# Fitting a minibinder to puromycin N-acetyltransferase

The binder covers a largely helical surface of puromycin N-acetyltransferase from Streptomyces alboniger. Glycines, alanines and a proline along one target helix offer shallow nonpolar patches, with glutamates close by and a glutamine on a neighboring helix.

Target sequence: MTEYKPTVRLATRDDVPRAVRTLAAAFADYPATRHTVDPDRHIERVTELQELFLTRVGLDIGKVWVADDGAAVAVWTTPESVEAGAVFAEIGPRMAELSGSRLAAQQQMEGLLAPHRPKEPAWFLATVGVSPDHQGKGLGSAVVLPGVEAAERAGVPAFLETSAPRNLPFYERLGFTVTADVEVPEGPRTWCMTRKPGA

The 84-residue minibinder meets this surface mainly through its first and fifth helices.

Starting sequence: GYSAKTLKAFIKTLLQVVDDFLGRYGDEEDLKLIKTPEEVQKMSKEEIKKHHEELIKKLKEKGVNNPELYEYADKVMNELLEKL

Computed backbone of the complex, before any changes:
Amino acid sequence: MTEYKPTVRLATRDDVPRAVRTLAAAFADYPATRHTVDPDRHIERVTELQELFLTRVGLDIGKVWVADDGAAVAVWTTPESVEAGAVFAEIGPRMAELSGSRLAAQQQMEGLLAPHRPKEPAWFLATVGVSPDHQGKGLGSAVVLPGVEAAERAGVPAFLETSAPRNLPFYERLGFTVTADVEVPEGPRTWCMTRKPGA
Amino acid sequence: GYSAKTLKAFIKTLLQVVDDFLGRYGDEEDLKLIKTPEEVQKMSKEEIKKHHEELIKKLKEKGVNNPELYEYADKVMNELLEKL
């Protein structure tokens, strides 16, 4: 039996239209997104937020992998992403505008999560999505793995936040452990997960 | 234009970017500088400007060498305050 193996590569700007559609579809009903993004024109707002992460954070200053030409997408910042603060300062007002009526909820959730983020240089999985039409094929692990391997080679942690409890076993198989279990008032329970080098 | 309430909410979003660095590099006393959204809503334009400057100064004192963050945070803060 020839096993299906996803084709994983670094993204280019040509991947943006499909990668954005994949991320937007993956996050359309994601609990943290529903909690922090205005329900009015929700999918349009989510699409632009994911495009900002994909382009301004991922492609401009981070690392982006796609699996199967964009059926799955992983966006990372790295210890080399020294411009991340400046980028978030620049795009912050637009992100706030996109949150709309949910901005107070977004700010509360951000404030609850931020203290648990690594203080040392780390690889941060900023966003990741698998097209709903391509679930169950191992694309999520395939698209995340290059960043995990890069963090391991650099001798630094990898870090993520997830509000989907079904993702915990998935990330645990990649060597992540829960380092914080955050209650978000009226919002989704959210886990901070860290993979230490040598895990 | 945006209302003063909305502009202050945008200002808090910008402050959260700086607050994240303070959370990474500051000690427990430094974290007391972080203002909640409700606290920012109660601050005047002048108080917000002074607070932003205080946060940047604290990061520099902690050895955080990130001139692009400081430049862009100042730029965006000044733009928001000018509208306020």

All structures and effects below come from computational prediction, and real binding may differ. Each round alters the parent sequence, meaning the best design so far. Target residues are identified as such, and all others belong to the binder.

## Round 1: Lys12 and Leu80

The first variant has proline in place of Lys12, which rests against target Gln107, and tryptophan in place of Leu80, which grazes target Pro93. The pair is expected to hurt badly and is dropped. No reliable binding arrangement emerges. Proline lacks a backbone amide hydrogen and may disrupt helix 1, although the bulky tryptophan could also contribute.

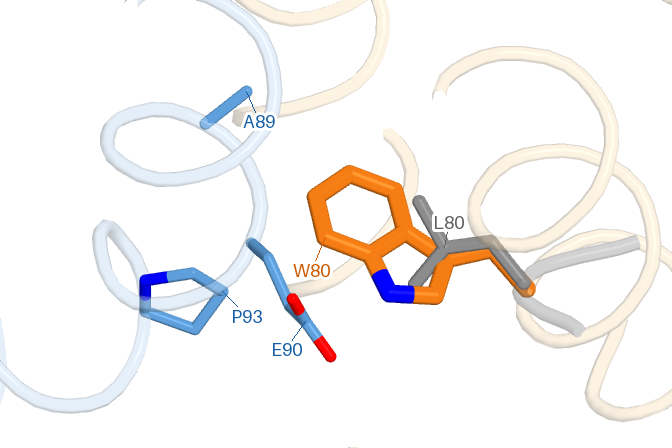
Tryptophan in place of Leu80 near target Ala89, Glu90 and Pro93, with the parent overlaid on the variant's pose (old side chain gray, new orange, target blue). Each close-up shows one of several predicted models, with close polar atoms joined by dashes; the text counts only contacts that most of the models share.

## Round 2: Val17

Leucine goes in place of Val17, which sits in helix 1 against target Gly85 and Phe88. This is expected to hurt greatly, so valine stays. The binder repositions, leaving leucine only brushing target Val82 and Ala86. Glycine lets helices approach closely, and the longer side chain probably does not fit that spacing.

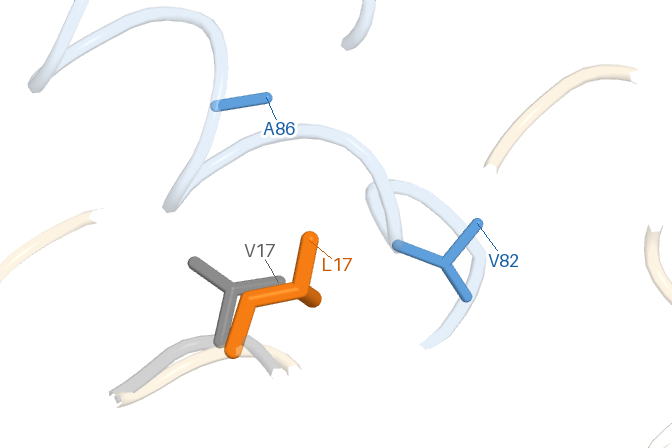
Leucine in place of Val17 near target Val82 and Ala86, with the parent overlaid on the variant's pose.

## Round 3: Leu14

This round tests isoleucine in place of Leu14, a helix 1 contact with target Ala89. The substitution is expected to hurt severely and is rejected. Isoleucine reaches target Ala89 and Pro93, but Thr13 loses target Ala96 and Gln16 loses target Gln107. Branching nearer the backbone may alter how the helix sits.

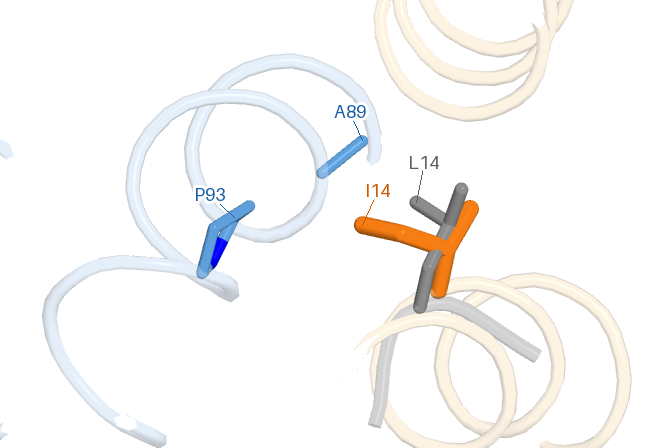
Isoleucine in place of Leu14, beside target Ala89 and Pro93.

## Round 4: Gly23 and Leu69

Tyrosine goes in place of Gly23, which scarcely reaches target Lys119 from helix 1, and phenylalanine in place of Leu69, which covers target Gly85 from helix 5. Together they are expected to help, and both enter the parent sequence.

Tyr23 lies against target Ala114 and Pro115, Phe69 still covers target Gly85, and Glu68 gains contact with target Ala86. The extra nonpolar surface under the tyrosine is a plausible reason, but this round cannot separate the substitutions.

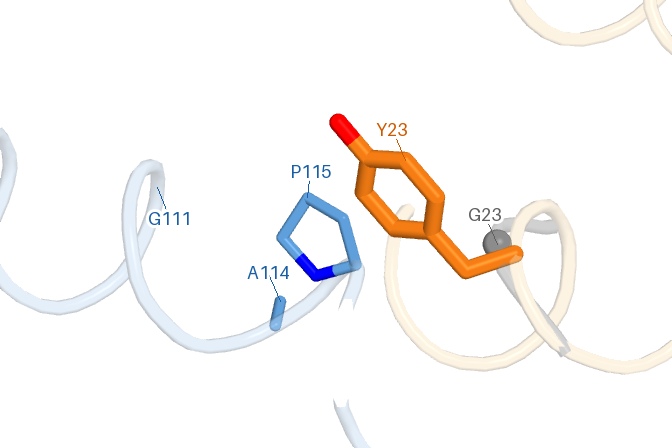
Tyrosine in place of Gly23, beside target Gly111, Ala114 and Pro115.

## Round 5: Phe21

Next comes serine in place of Phe21, whose ring extends from helix 1 onto target Gly85. It is expected to hurt greatly, and phenylalanine remains. Serine makes no lasting target contact, and gains at Tyr23 and Phe69 do not compensate. A small polar group probably leaves this flat patch poorly covered.

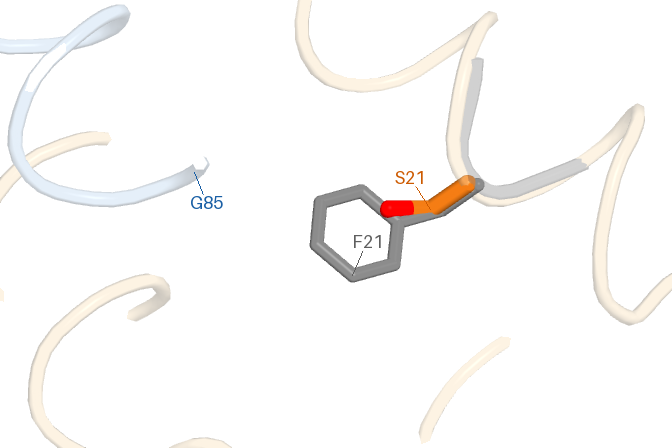
Serine in place of Phe21, shown with target Gly85.

## Round 6: Thr13

Asparagine is tried in place of Thr13, which nestles against target Gly92 and Ala96 and hydrogen bonds to target Gln107. Expected to hurt badly, it is discarded. The complex has no dependable predicted arrangement. Asparagine's short amide side chain may be unable to combine nonpolar packing with that hydrogen bond.

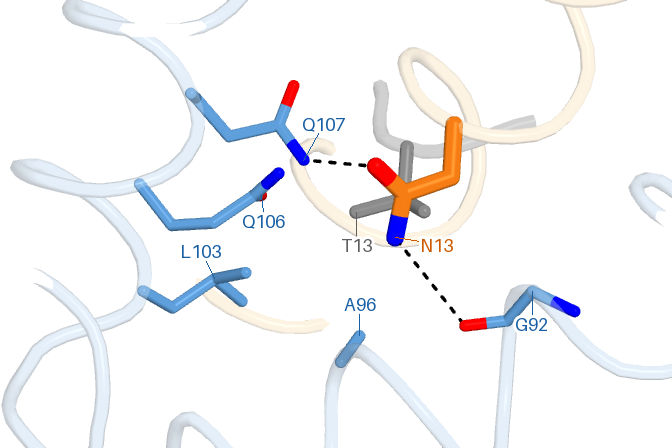
Asparagine in place of Thr13, near target Gly92, Ala96 and Gln107.

## Round 7: Thr13 and Gln16

Here tyrosine stands in place of Thr13, with its contacts to target Gly92, Ala96 and Gln107, and phenylalanine in place of Gln16, which touches target Glu110 and bonds to the backbone of target Gln107. The combination is expected to hurt severely, and neither is kept. The binder's placement becomes uncertain. Rings on successive helical turns may crowd the interface, though either could be responsible.

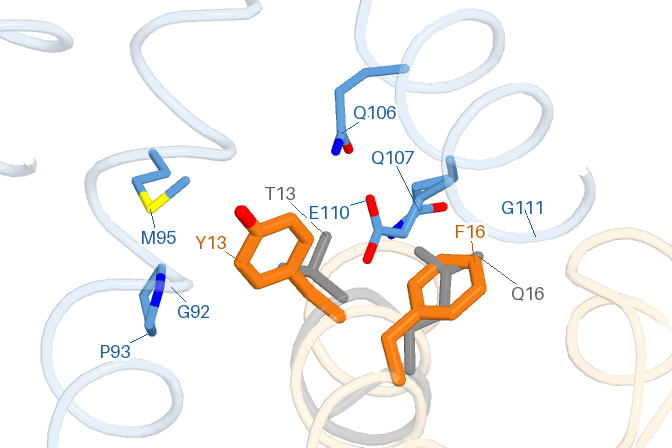
Tyrosine in place of Thr13 and phenylalanine in place of Gln16, near target Gly92, Gln107 and Glu110.

## Round 8: Asp20

The variant carries tyrosine in place of Asp20, a helix 1 residue that forms a salt bridge with target Arg117 but lies near the like charge of target Glu110. This is expected to help, and Tyr20 joins the parent sequence. Its ring rests against target Arg117. A neutral aromatic group probably relieves repulsion while preserving contact with the arginine.

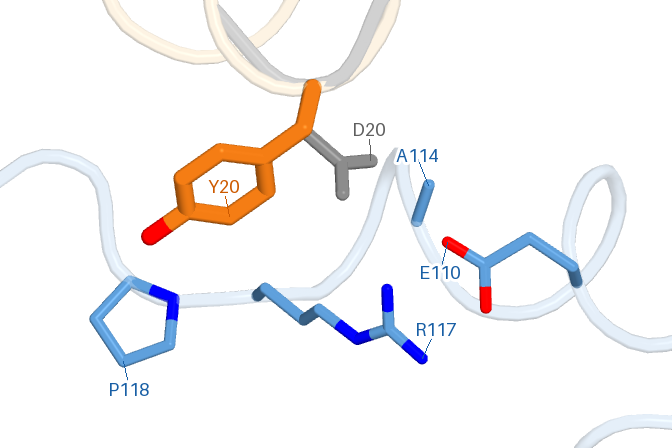
Tyrosine in place of Asp20, beside target Glu110 and Arg117.

## Round 9: Tyr23

Glutamate goes in place of Tyr23, which covers target Ala114 and Pro115 and makes a backbone hydrogen bond to target Lys119. The change is expected to hurt greatly, so tyrosine stays. Glutamate finds no stable partner and the binder shifts, suggesting that this nonpolar patch suits a ring better than a charge.

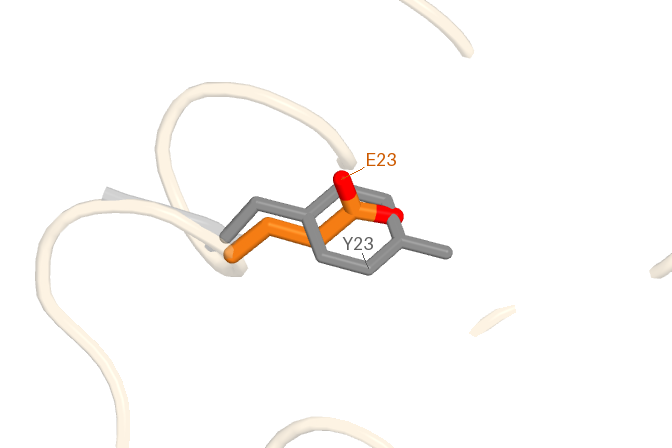
Glutamate in place of Tyr23, with the parent overlaid on the variant's pose.

## Round 10: Phe10 and Phe69

This round pairs lysine in place of Phe10, which lies against target Ala96, Glu97 and Leu103, with threonine in place of Phe69, which covers target Gly85. They are expected to hurt badly and are set aside.

Lys10 forms a salt bridge with target Glu97 but loses the alanine and leucine. Thr69 keeps its contact and bonds to the backbone of target Ala86. Exposed polar interactions apparently cannot repay the lost aromatic packing at one or both positions.

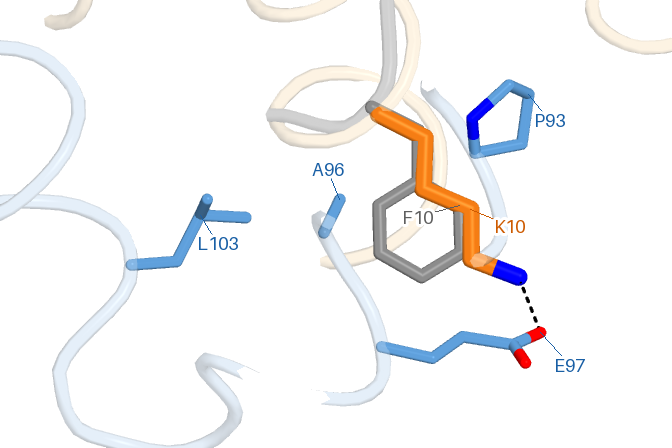
Lysine in place of Phe10, near target Ala96, Glu97 and Leu103.

## Round 11: Tyr72

Valine is tested in place of Tyr72, which meets target Ala86 and Glu90 from helix 5. It is expected to help slightly and is carried forward. Valine keeps both contacts and adds target Ala89, perhaps because a compact side chain settles more closely against the alanines.

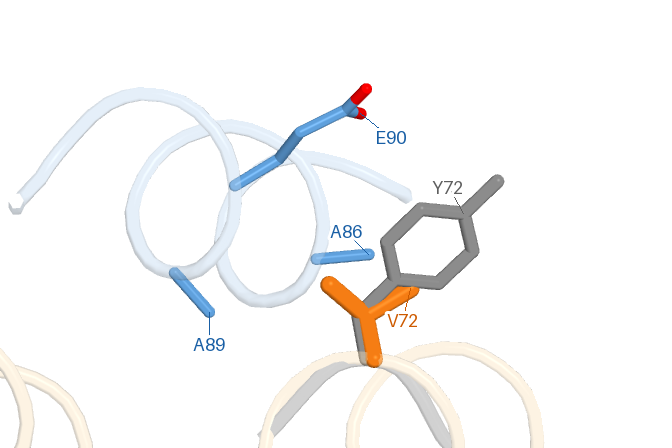
Valine in place of Tyr72, beside target Ala86, Ala89 and Glu90.

## Round 12: Asn66

In a binder loop, isoleucine goes in place of Asn66, which grazes target Val82. Little difference is expected, and the parent sequence stands. Isoleucine makes no persistent target contact, so its hydrophobic surface probably goes unused.

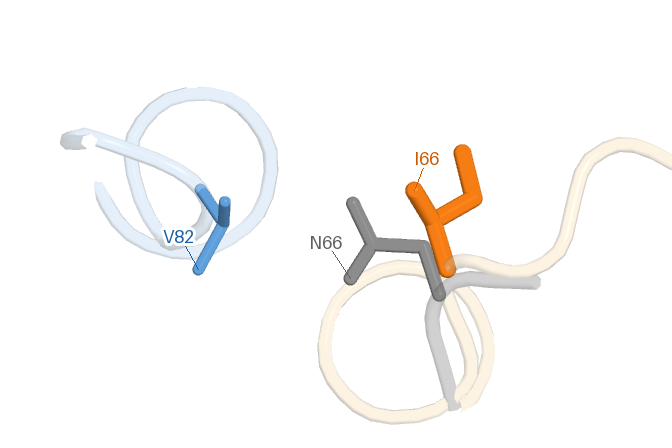
Isoleucine in place of Asn66, shown with target Val82.

## Round 13: Tyr2 and Val76

Lysine goes in place of Tyr2, a loop residue that touches and hydrogen bonds to target Glu97, and glutamate in place of Val76, which meets target Pro93 from helix 5. The expected effect is neutral, and neither is adopted. Lys2 forms a salt bridge with target Glu97, Glu76 meets target Glu90, and Phe10 picks up target Pro93. These exchanges may roughly balance.

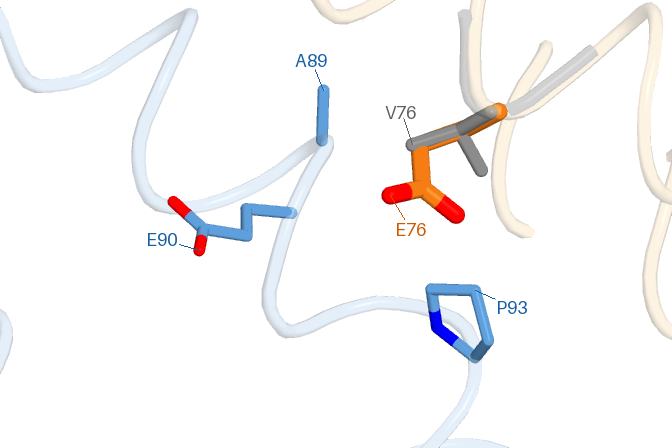
Glutamate in place of Val76, near target Ala89, Glu90 and Pro93.

## Round 14: Pro37

Helix 3 receives tyrosine in place of Pro37, which only skims target Gln107. This is expected neither to help nor to hurt, so proline stays. Tyrosine's contact is equally faint, suggesting a peripheral position. Tyr20 loses its contact with target Arg117 without evident cost.

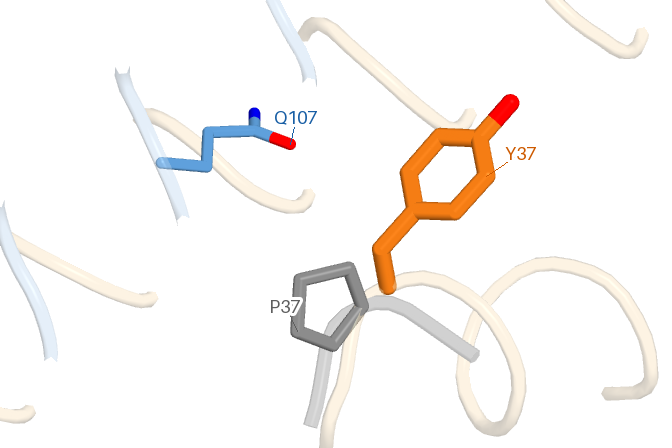
Tyrosine in place of Pro37, shown with target Gln107.

## Round 15: Gln16

Aspartate is tried in place of Gln16, which touches target Gln107 and Glu110 and bonds to the former's backbone. No appreciable change is expected, and glutamine is retained. Aspartate loses the hydrogen bond and brings a like charge against target Glu110, while Tyr20 leaves target Arg117. The contacts do not explain this tolerance.

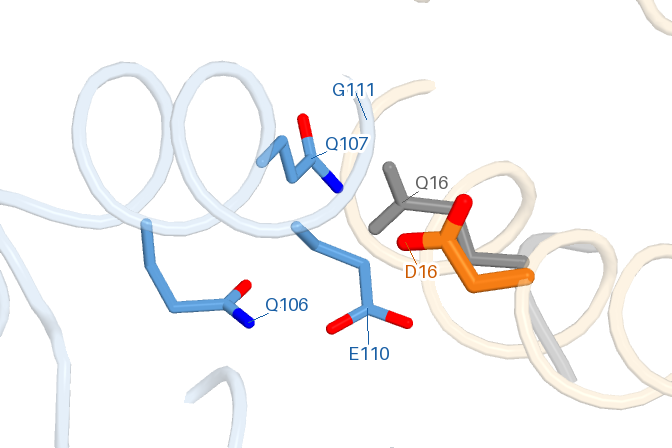
Aspartate in place of Gln16, near target Gln107 and Glu110.

## Round 16: Lys12 and Thr13

Glutamine goes in place of both Lys12, which leans on target Gln107, and Thr13, which bonds to that residue and touches target Gly92 and Ala96. The variant is expected to perform much like the parent sequence, which stays.

The glutamines preserve these interactions, although helix 5 loses some packing. Glutamine's extra methylene may provide reach and flexibility that asparagine lacks at position 13.

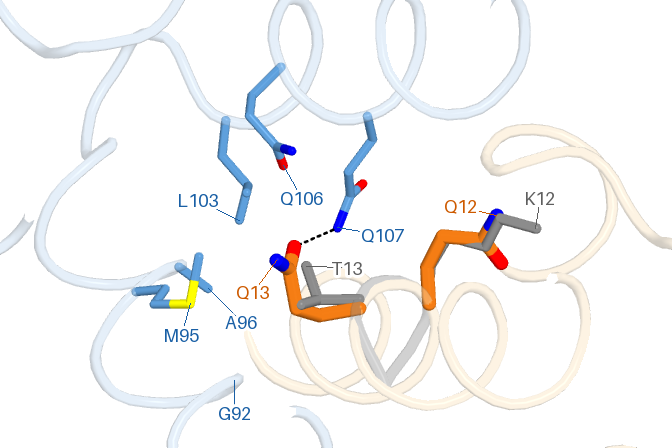
Glutamine in place of both Lys12 and Thr13, near target Gly92, Ala96 and Gln107.

## Round 17: Arg24

This variant has glutamine in place of Arg24, which lies along target Lys119 and bonds to its backbone. The substitution is expected to matter little and is not kept. Glutamine bonds to the backbone of target Pro118 instead, so this target loop seems to accept either donor.

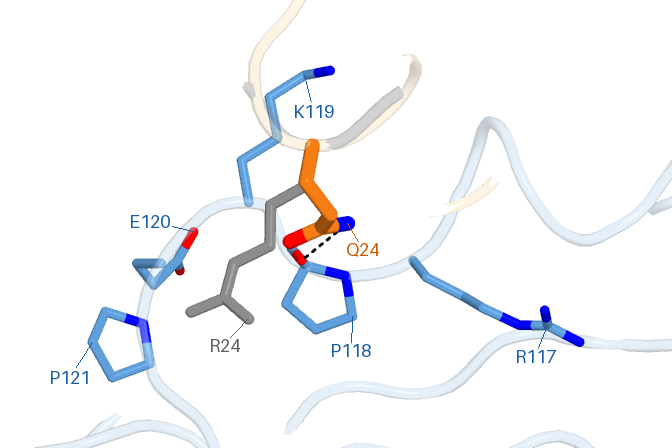
Glutamine in place of Arg24, near target Pro118 and Lys119.

## Round 18: Tyr23 and Val72

Isoleucine goes in place of Tyr23, which covers target Ala114 and Pro115, and tyrosine in place of Val72, which meets target Ala86, Ala89 and Glu90. The pair is expected to hurt greatly and is rejected.

The binder moves, leaving Ile23 without a steady partner and Tyr72 against target Ala84, Gly85 and Phe88. Because round 11 shows only a slight preference at position 72, losing Tyr23 is the likelier cause, though it is not isolated here.

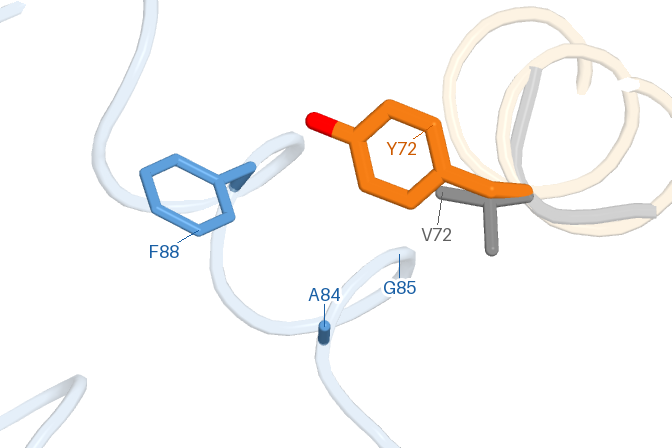
Tyrosine in place of Val72 near target Ala84, Gly85 and Phe88, with the parent overlaid on the variant's pose.

## What the target asks of a binder

The best design has tyrosine in place of both Asp20 and Gly23, phenylalanine in place of Leu69, and valine in place of Tyr72. It is predicted to be far better than the start, with a confidently modelled interface.

Final sequence: GYSAKTLKAFIKTLLQVVDYFLYRYGDEEDLKLIKTPEEVQKMSKEEIKKHHEELIKKLKEKGVNNPEFYEVADKVMNELLEKL

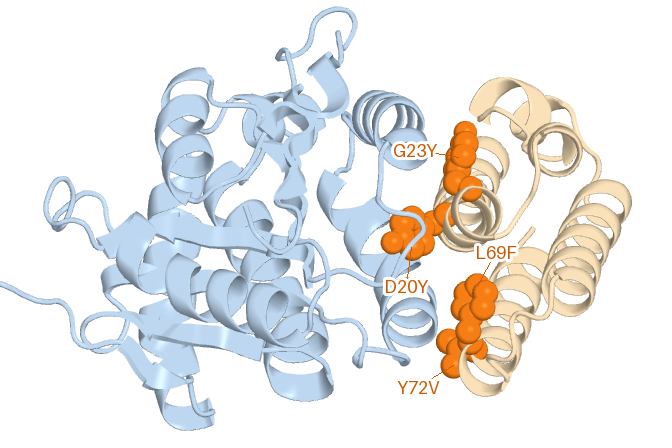
The final complex, with the target pale blue, the binder pale orange and side chains that differ from the start as orange spheres.

The predictions favor closely fitted nonpolar side chains along the target helix from Gly85 to Ala96. Binder helix 1 supplies Leu14, the compact Val17 and the aromatic Phe21, probably supported by Phe10. Position 13 appears to need both packing and a hydrogen bond to target Gln107, as threonine or glutamine provides. Helix 5 completes the patch with Phe69, never tested alone, and a mild preference for valine at 72.

Toward the target loop, the predictions favor tyrosine at 23, over target Ala114 and Pro115, and tyrosine rather than aspartate at 20, near target Glu110 and Arg117. Binder positions 2, 12, 16, 24, 37, 66 and 76 each tolerate at least one alternative.

The predictions argue against reshaping Leu14 or Val17, even conservatively, against asparagine at 13, and against trading the rings at 21 and 23 for small polar or charged groups. Paired substitutions also caution against proline within helix 1 and bulky rings at 13 and 16.